Changing a nanobody against a Sphingobium DUF4214 protein

The target is a DUF4214 domain-containing protein from Sphingobium, possibly just one domain of it: MMTTETIVTELYLAFFGRVPDAGGLAYYSEQLKITGSIEQIVQSFLHSEEFRGRYLPVSELGPDHD

The starting binder is a nanobody, numbered sequentially along its chain: QVQLQESGGGLVQPGGSLRLSCAASGFTVSNYVMGWFRQAPGKEREFVAASASSANVTNYADSVKGRFTISTDNAKNTVYLQMNSLNSGDTAVYYCAAKLDPARPWDEAKSYNYWGQGTQVTVSS

A model of the two together, with the target as the first chain:
Amino acid sequence: MMTTETIVTELYLAFFGRVPDAGGLAYYSEQLKITGSIEQIVQSFLHSEEFRGRYLPVSELGPDHD
Amino acid sequence: QVQLQESGGGLVQPGGSLRLSCAASGFTVSNYVMGWFRQAPGKEREFVAASASSANVTNYADSVKGRFTISTDNAKNTVYLQMNSLNSGDTAVYYCAAKLDPARPWDEAKSYNYWGQGTQVTVSS
């Protein structure tokens, strides 16, 4: 059985190639505990500055569009 | 237009206390990671504390744990830093900052998108 912290760490490794810092780990672990939804975390990561800057061409990353 | 305005800095004796305020306009603080950084003369800007009030998550630099408390008043759209047991190593300009992406490292200044102009805290005997 995986803990929420382990799940979040694996998601960071998969999406960012790094482990979370203490703040990020606590933030997304709490969100997973509240929502029960890995999918919501995945969507957050896919739209994050870090993921889009790491894996998308700069021309496809507009200015802040939220 | 996003603005952050710090206040509450000043001169204080060692062992004393101060509370800093950061009033935000142009955005809602509960939607962001809000942080405090500080910079002493000749040093790089250093992480102090951050919180995501909507997630009830806080993070502190080791040097301030147990002495400083970050908090938020959502009705006033204001973030606070309560500083207790101050010593000369706490002398610095303190900056409020807002971070859009919770996944980026919370203790790195480059992760933060908006910054205030700073308030001076001086601890001297």

All structures and shifts in binding described here are computed predictions, and none has been checked by measurement.

1. The first mutant is N59T+A103V. Binder N59, in CDR2, only grazes target A22 and G23. A103, in CDR3, lies against target F16 and Y28 and hydrogen-bonds through its backbone to Y12 and R18. In the model, the pair appears to improve binding. V103 keeps those interactions and also reaches target Y12, F45, S48 and E50 with new packing, while T59 settles onto G23. Valine probably fills an aromatic pocket that alanine leaves partly empty, though either change could contribute. This becomes the baseline.

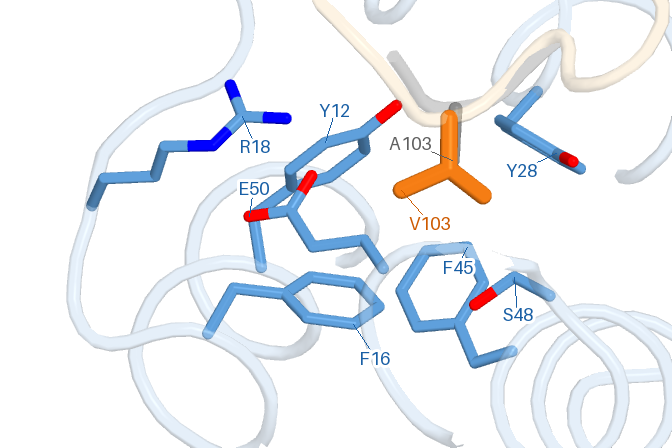
A103V among target Y12, F16, Y28 and F45, with the old side chain gray, the new one orange and target residues blue. Throughout, dashed lines are the polar contacts of just the one model drawn; the text counts only contacts that most of the models share.

2. Next comes V57D+N113K. Binder V57 rests on target A26 and Y27, and N113 just brushes E49. Following these changes, the binder is predicted to bind much less tightly. D57 trades packing against target Y27 for a hydrogen bond to its backbone, K113 finds no lasting partner, and binder T59 and D101 both lose contacts. A carboxylate is costly to strip of water, so it may suit this nonpolar patch poorly. The baseline stands.

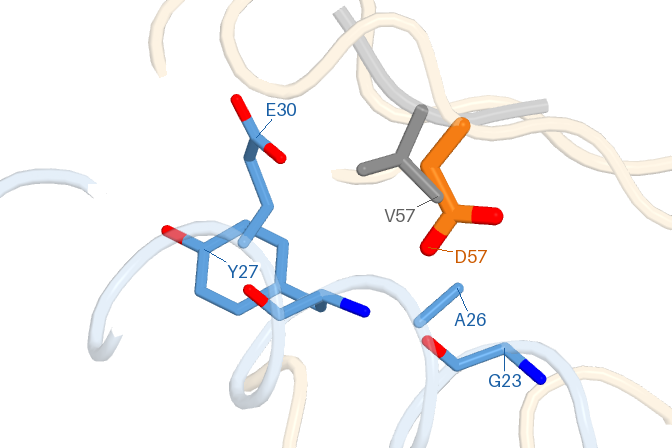
V57D beside target A26 and Y27.

3. In P102I+V103E, binder P102 starts against target Y27 and Y28, and V103 in the aromatic pocket. If these changes were made, binding would probably be severely compromised. I102 touches the same tyrosines, but E103 loses target Y28 and F45 and brings its negative charge close to E50. Binder D101 also lets go of the target's S48–E50 stretch. Burying an acid beside another acid is the likeliest problem, and neither change is kept.

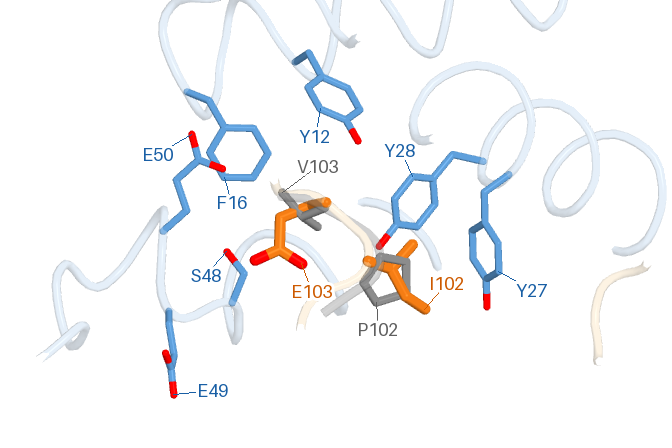
V103E and P102I with target Y27, Y28 and E50.

4. T59H+V103F replaces the threonine lying on target G23 and the valine in the pocket. In a couple of words, the prediction is much worse. F103 touches everything valine did and adds a backbone hydrogen bond to target Y28, yet H59 only skims A22, and binder D101 and P105 shed contacts. The ring may be too bulky to enter without shifting the loop, although the histidine could share the blame.

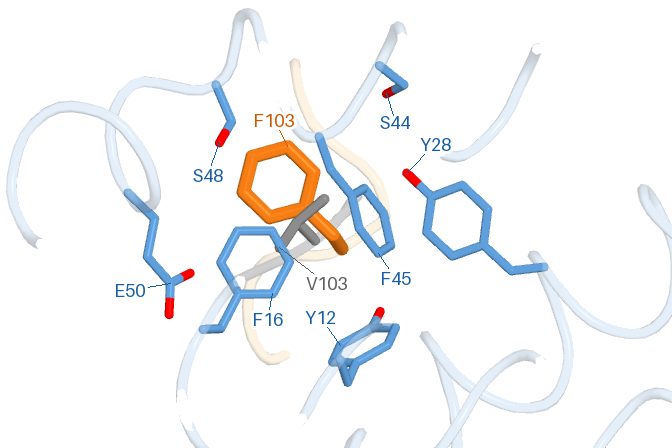
V103F among target Y12, F16, Y28 and F45.

5. T59D+P105H again alters the contact with target G23, along with the CDR3 proline that sits against R18 and D21. The modelled complex shows greatly impaired binding. H105 retains both partners, D59 makes only glancing contact, and binder D101 and V103 lose their hold on target E50. Proline restricts the backbone, so its removal may loosen the loop, and aspartate is probably a poorer cover for the target's helix than threonine.

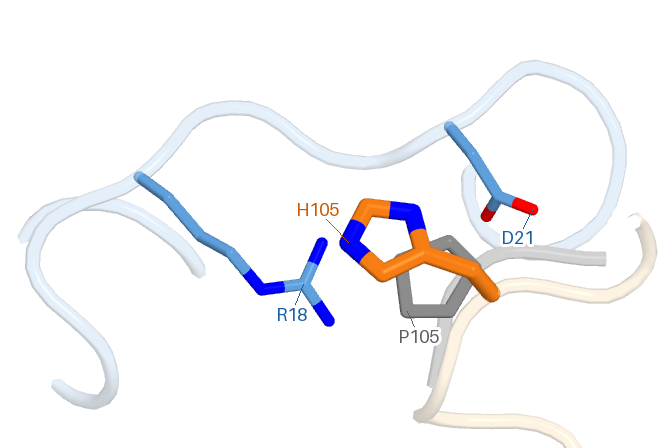
P105H next to target R18 and D21.

6. V103N+W106Q changes the pocket valine and binder W106, which spreads across target D21, G23, G24 and Y27 and bonds to D21 through its backbone. Per the model, binding moves sharply downward. The mutant cannot be placed reliably on the target, so there are no new contacts to interpret. Exchanging both nonpolar side chains for amides plausibly removes much of the surface holding CDR3 in place. The baseline is unchanged.

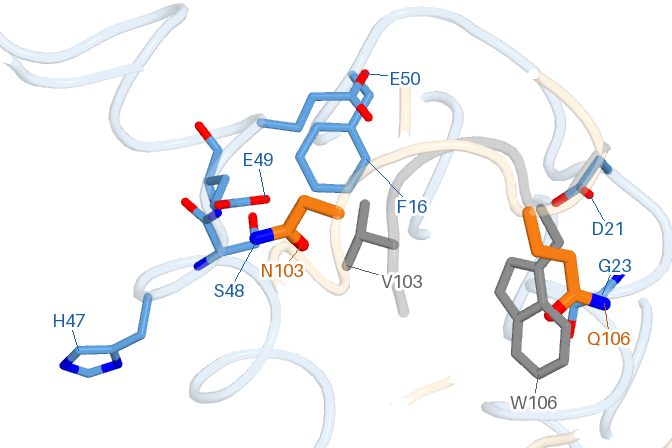
V103N and W106Q laid onto the earlier design's pose, near target F16, D21 and G23.

7. Now consider T59I+L100V+P105I+D107K. Binder T59 covers target G23, L100 has no stable partner, P105 meets R18 and D21, and D107 sits near the like-charged D21. The combination appears to impair predicted binding. I59 adds target A22 and V100 reaches E49, but I105 loses R18, and K107 hardly meets D21 despite its opposite charge. Binder D101 and W106 lose contacts too. Any relief of repulsion may be outweighed by losing the proline, and the mutant is dropped.

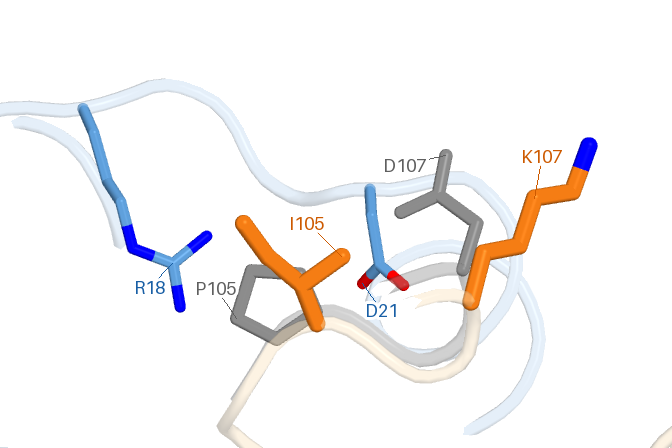
P105I and D107K near target R18 and D21.

8. In R104S+D107N, binder R104 begins in a salt bridge with target E49, and D107 is still close to D21. Following these changes, the binder is expected to bind more tightly. S104 gives up the bridge and only brushes the target, while N107 lies against D21 and hydrogen-bonds to it through its backbone. Binder D101 and V103 lose their E50 contacts. Removing the repulsion at D21 seems to be worth more than a salt bridge that water can compete for. Both changes join the baseline.

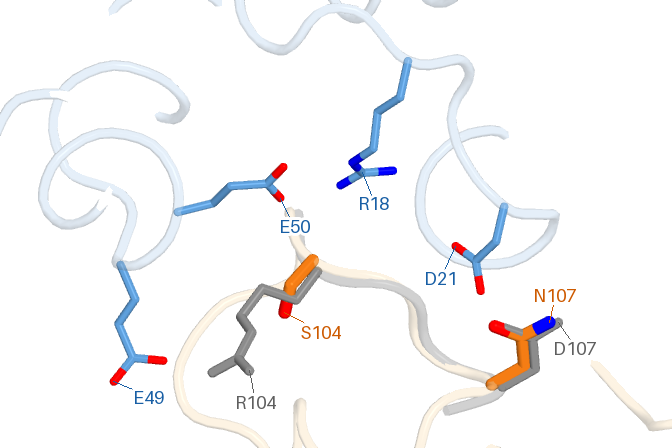
R104S and D107N with target D21 and E49.

9. A55L+V57Y+T59I+L100R mostly concerns CDR2, where A55 touches target Y27, V57 touches A26 and Y27, and T59 touches G23. Binder L100 grazes E49. With these changes, binding would probably be compromised. L55 extends to target E30, but Y57 loses Y27, and neither I59 nor R100 holds a contact. Binder N107 also loses its bond to D21. The larger CDR2 side chains may hold the nanobody away from the helix, and none of the changes is retained.

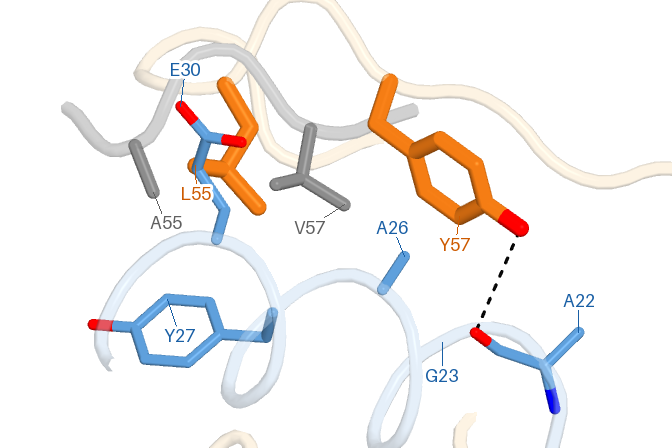
V57Y and A55L along target A26, Y27 and E30.

10. The next mutant is A52L+K99L+L100R+V103T. Binder A52 contacts target Y27, K99 has no regular partner, L100 skims E49, and V103 occupies the pocket. In a word, the prediction is better. T103 keeps valine's interactions and adds a hydrogen bond to target Y28. L52 stays on Y27, L99 makes no lasting contact, and R100 brushes H65 and D66, while binder P102 and P105 each give up some packing. A valine-like shape with a hydroxyl is an appealing explanation, but it is not tested alone. All four changes enter the baseline.

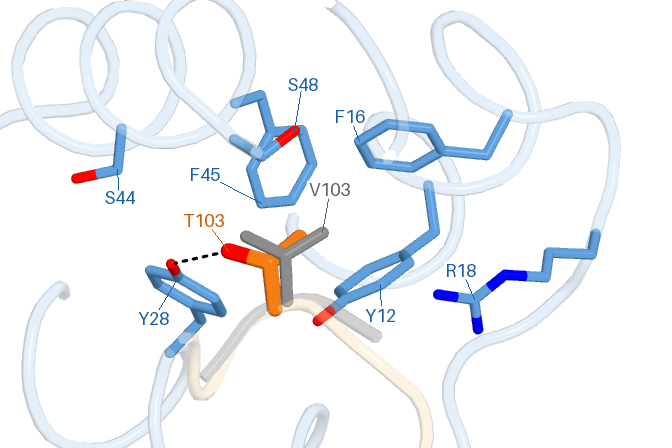
V103T with target Y12, F16, Y28 and F45.

11. D101K+S104E changes binder D101, which rests on target S48 and bonds to the backbone of E49, and S104, which lightly touches R18 and D21. The computed complex shows badly impaired binding. K101 manages only a faint contact with target H47. E104 bonds to the backbone of E49 and E50 but approaches the charge of E50, and binder N107 comes off D21. Aspartate at 101 probably suits the backbone NH groups here in a way lysine cannot, despite the acidic surroundings.

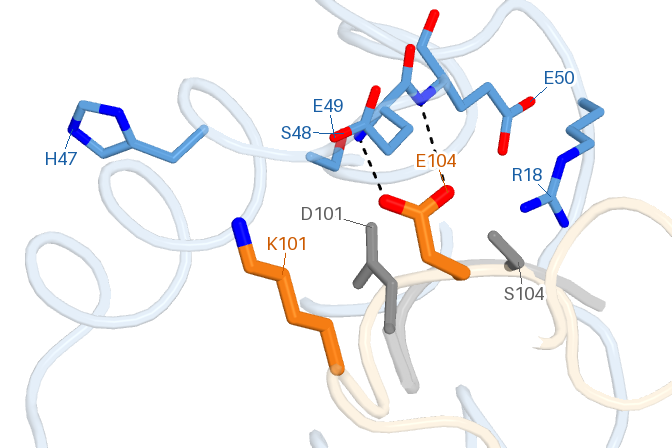
D101K and S104E near target H47, S48, E49 and E50.

12. T103Y+N107R replaces the threonine bonded to target Y28 and the asparagine lying against D21. Per the model, binding falls steeply. Y103 loses the Y28 hydrogen bond and the packing with target Y12 and F45, reaching toward E49 and E50 instead. R107 scarcely touches D21, binder D101 detaches, and W106 leaves Y27. Tyrosine looks too large to seat in the pocket, and a positive charge at 107 again fails to pair with D21.

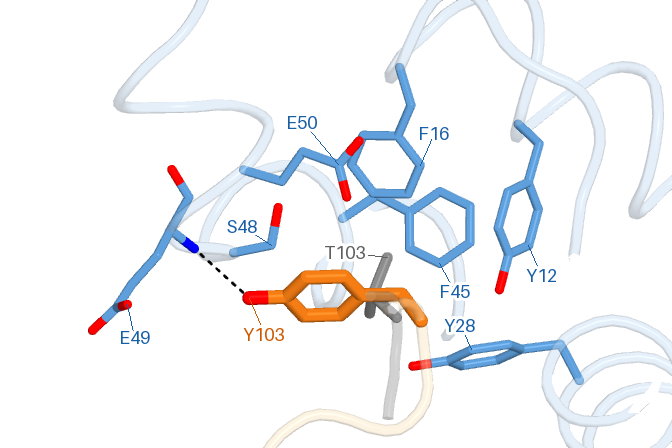
T103Y with target Y12, Y28, F45 and E49.

13. R100F+D101G+P102I+T103S rewrites a run of CDR3 that grazes target H65 and D66, holds S48 and E49, touches Y27 and fills the pocket. These changes appear to impair modelled binding severely. F100 finds target P63 and I102 adds Y28, but G101 makes no stable contact and S103 loses both S48 and the Y28 bond. Binder V57 and N107 also disengage. The loop is probably more flexible and the pocket less well filled, so the baseline stays.

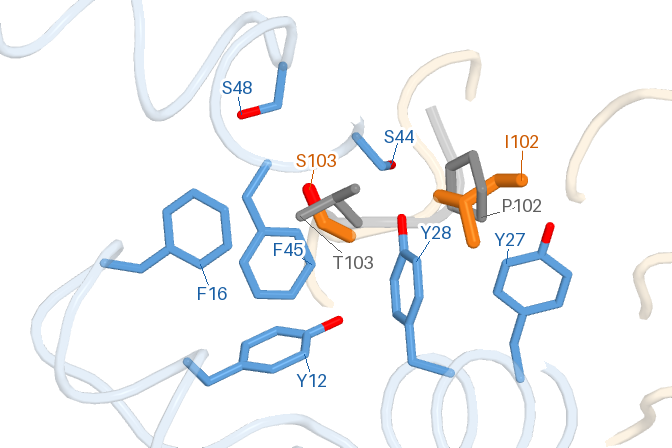
T103S and P102I with target Y27, Y28, F45 and S48.

14. In D101H+P102Y+P105K+W106H, the original binder residues contact target S48 and E49, Y27, R18, and D21, G23 and Y27, respectively. Following these changes, the binder is predicted to bind far less tightly. The model settles on no trustworthy arrangement of the complex. Losing both prolines, the aspartate and the tryptophan could disrupt the loop's shape and its grip together, but their effects cannot be separated.

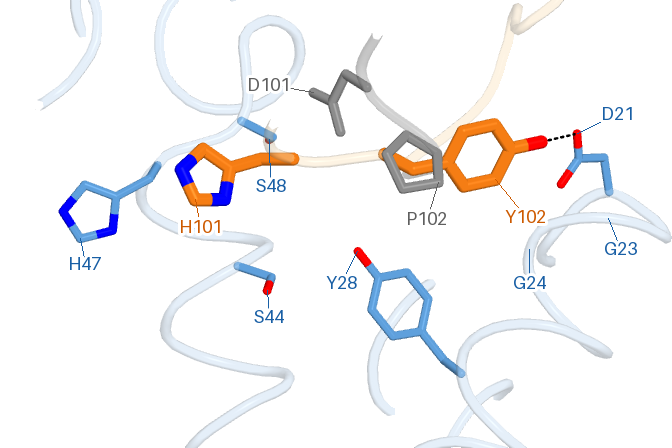
P102Y and D101H with target Y28, H47 and S48.

15. L52A+R100K+T103R+P105L alters binder L52 on target Y27, R100 near H65 and D66, T103 in the pocket and P105 on R18. If these changes were made, binding would probably suffer. A52 still touches Y27, K100 is unengaged, and L105 meets R18 and D21. R103 makes new hydrogen bonds to target S44 but loses the Y28 bond and the Y12 packing, and binder D101 is dislodged. Arginine's flexible chain may let it adapt partway to the pocket. The mutant is set aside.

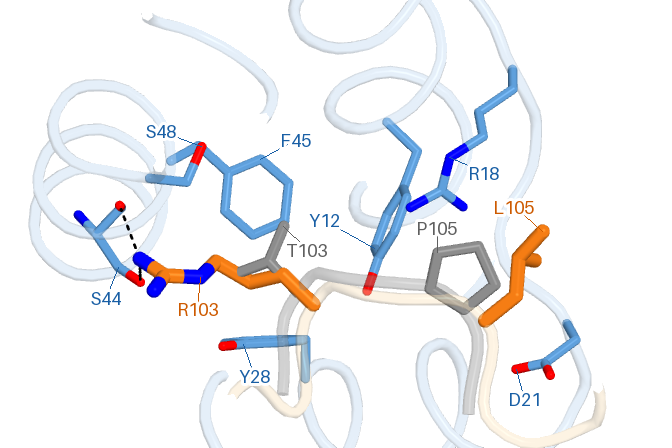
T103R and P105L with target R18, Y28 and S44.

16. T103W+P105Q changes the pocket threonine and the proline against target R18. Summed up briefly, the prediction is far worse. Q105 still meets R18. W103 spreads onto target E49 and E50, gives up the Y12 packing and the Y28 bond, and leaves binder D101 without S48 and E49. As with phenylalanine and tyrosine, a ring at 103 seems to crowd out its neighbour, though the lost proline may matter too.

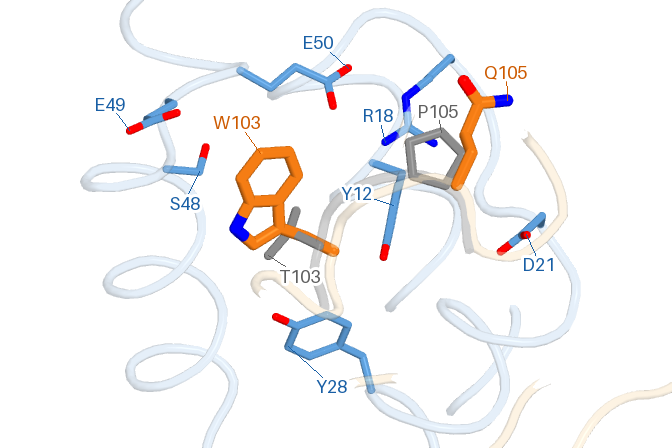
T103W and P105Q with target Y12, R18, Y28 and E49.

17. T59N+T103A+S104R+N107D restores starting residues where the baseline covers target G23, fills the pocket, brushes R18 and D21, and bonds to D21. The predicted complex shows strongly impaired binding. The salt bridge to target E49 returns, and binder D101, P105 and W106 regain contacts. However, A103 packs only with F16 and Y28, N59 loosens, and D107 again faces the charge of D21. The baseline's residues at these positions evidently matter as a group, and the changes at 52, 99 and 100 cannot stand in for them.

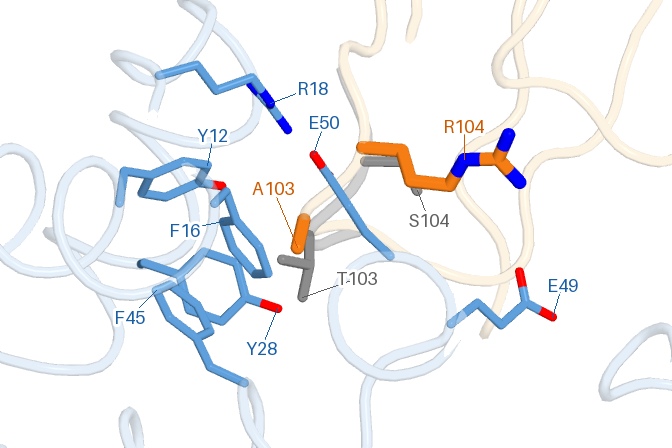
T103A and S104R with target F16, Y28 and E49.

18. P105Q+W106T replaces the proline on target R18 and the tryptophan lying across G23 and Y27. Per the model, binding moves a long way downward. Q105 keeps R18, T106 adds a side-chain hydrogen bond to D21, and binder N113 bonds to E49. But position 106 no longer covers G23 or Y27, and binder N107 loses D21. The new polar bonds probably cannot replace a broad indole lying flat on the helix, and the baseline is retained.

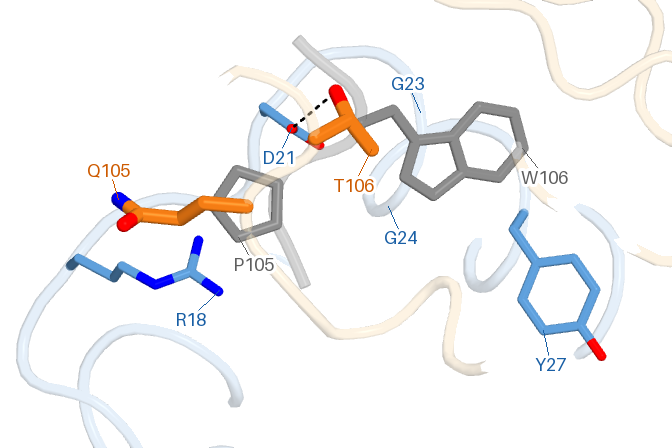
W106T and P105Q with target D21, G23 and Y27.

The best design is mutant 10, which differs from the start by A52L+N59T+K99L+L100R+A103T+R104S+D107N. It is predicted to bind far better than the starting nanobody, with a confidently modelled interface.

Its sequence is: QVQLQESGGGLVQPGGSLRLSCAASGFTVSNYVMGWFRQAPGKEREFVAASLSSANVTTYADSVKGRFTISTDNAKNTVYLQMNSLNSGDTAVYYCAALRDPTSPWNEAKSYNYWGQGTQVTVSS

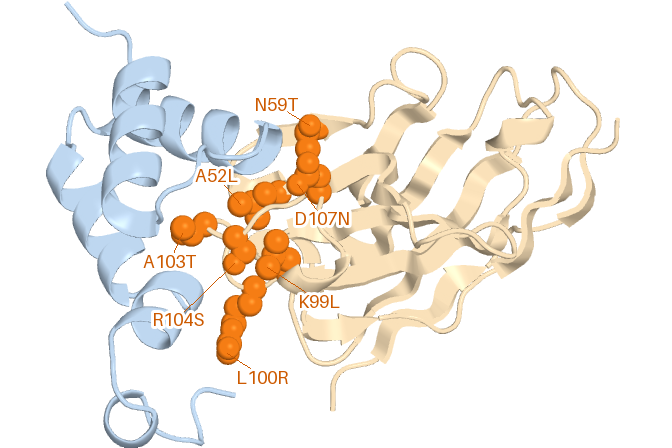
The whole final complex, with the target pale blue, the binder pale orange and side chains that differ from the start as orange spheres.

Every mutant carries several changes, so preferences at single positions are inferences. The predictions favor an interface centred on binder position 103, with its backbone bonded to target Y12 and R18 and its side chain among Y12, F16, Y28 and F45. A small, β-branched residue suits it best: valine, or threonine with its bond to Y28. Mutants with smaller, aromatic, amide or charged residues there all fare worse in the model.

Around that pocket, the predictions favor binder D101 against the backbone of target E49, prolines at 102 and 105, and tryptophan at 106 across target G23 and Y27. Neutral asparagine at 107 suits target D21, paired with a small serine at 104. In CDR2, modest uncharged side chains (L52, A55, V57 and T59) follow the target's helix from G23 to Y27. The things to avoid are extra bulk or charge at 57 and 59, new acids beside target D21 or E50, and the assumption that an acidic target must reward a positive charge. Added hydrogen bonds and salt bridges seem to count for little when they come at the expense of the CDR3 loop's fit.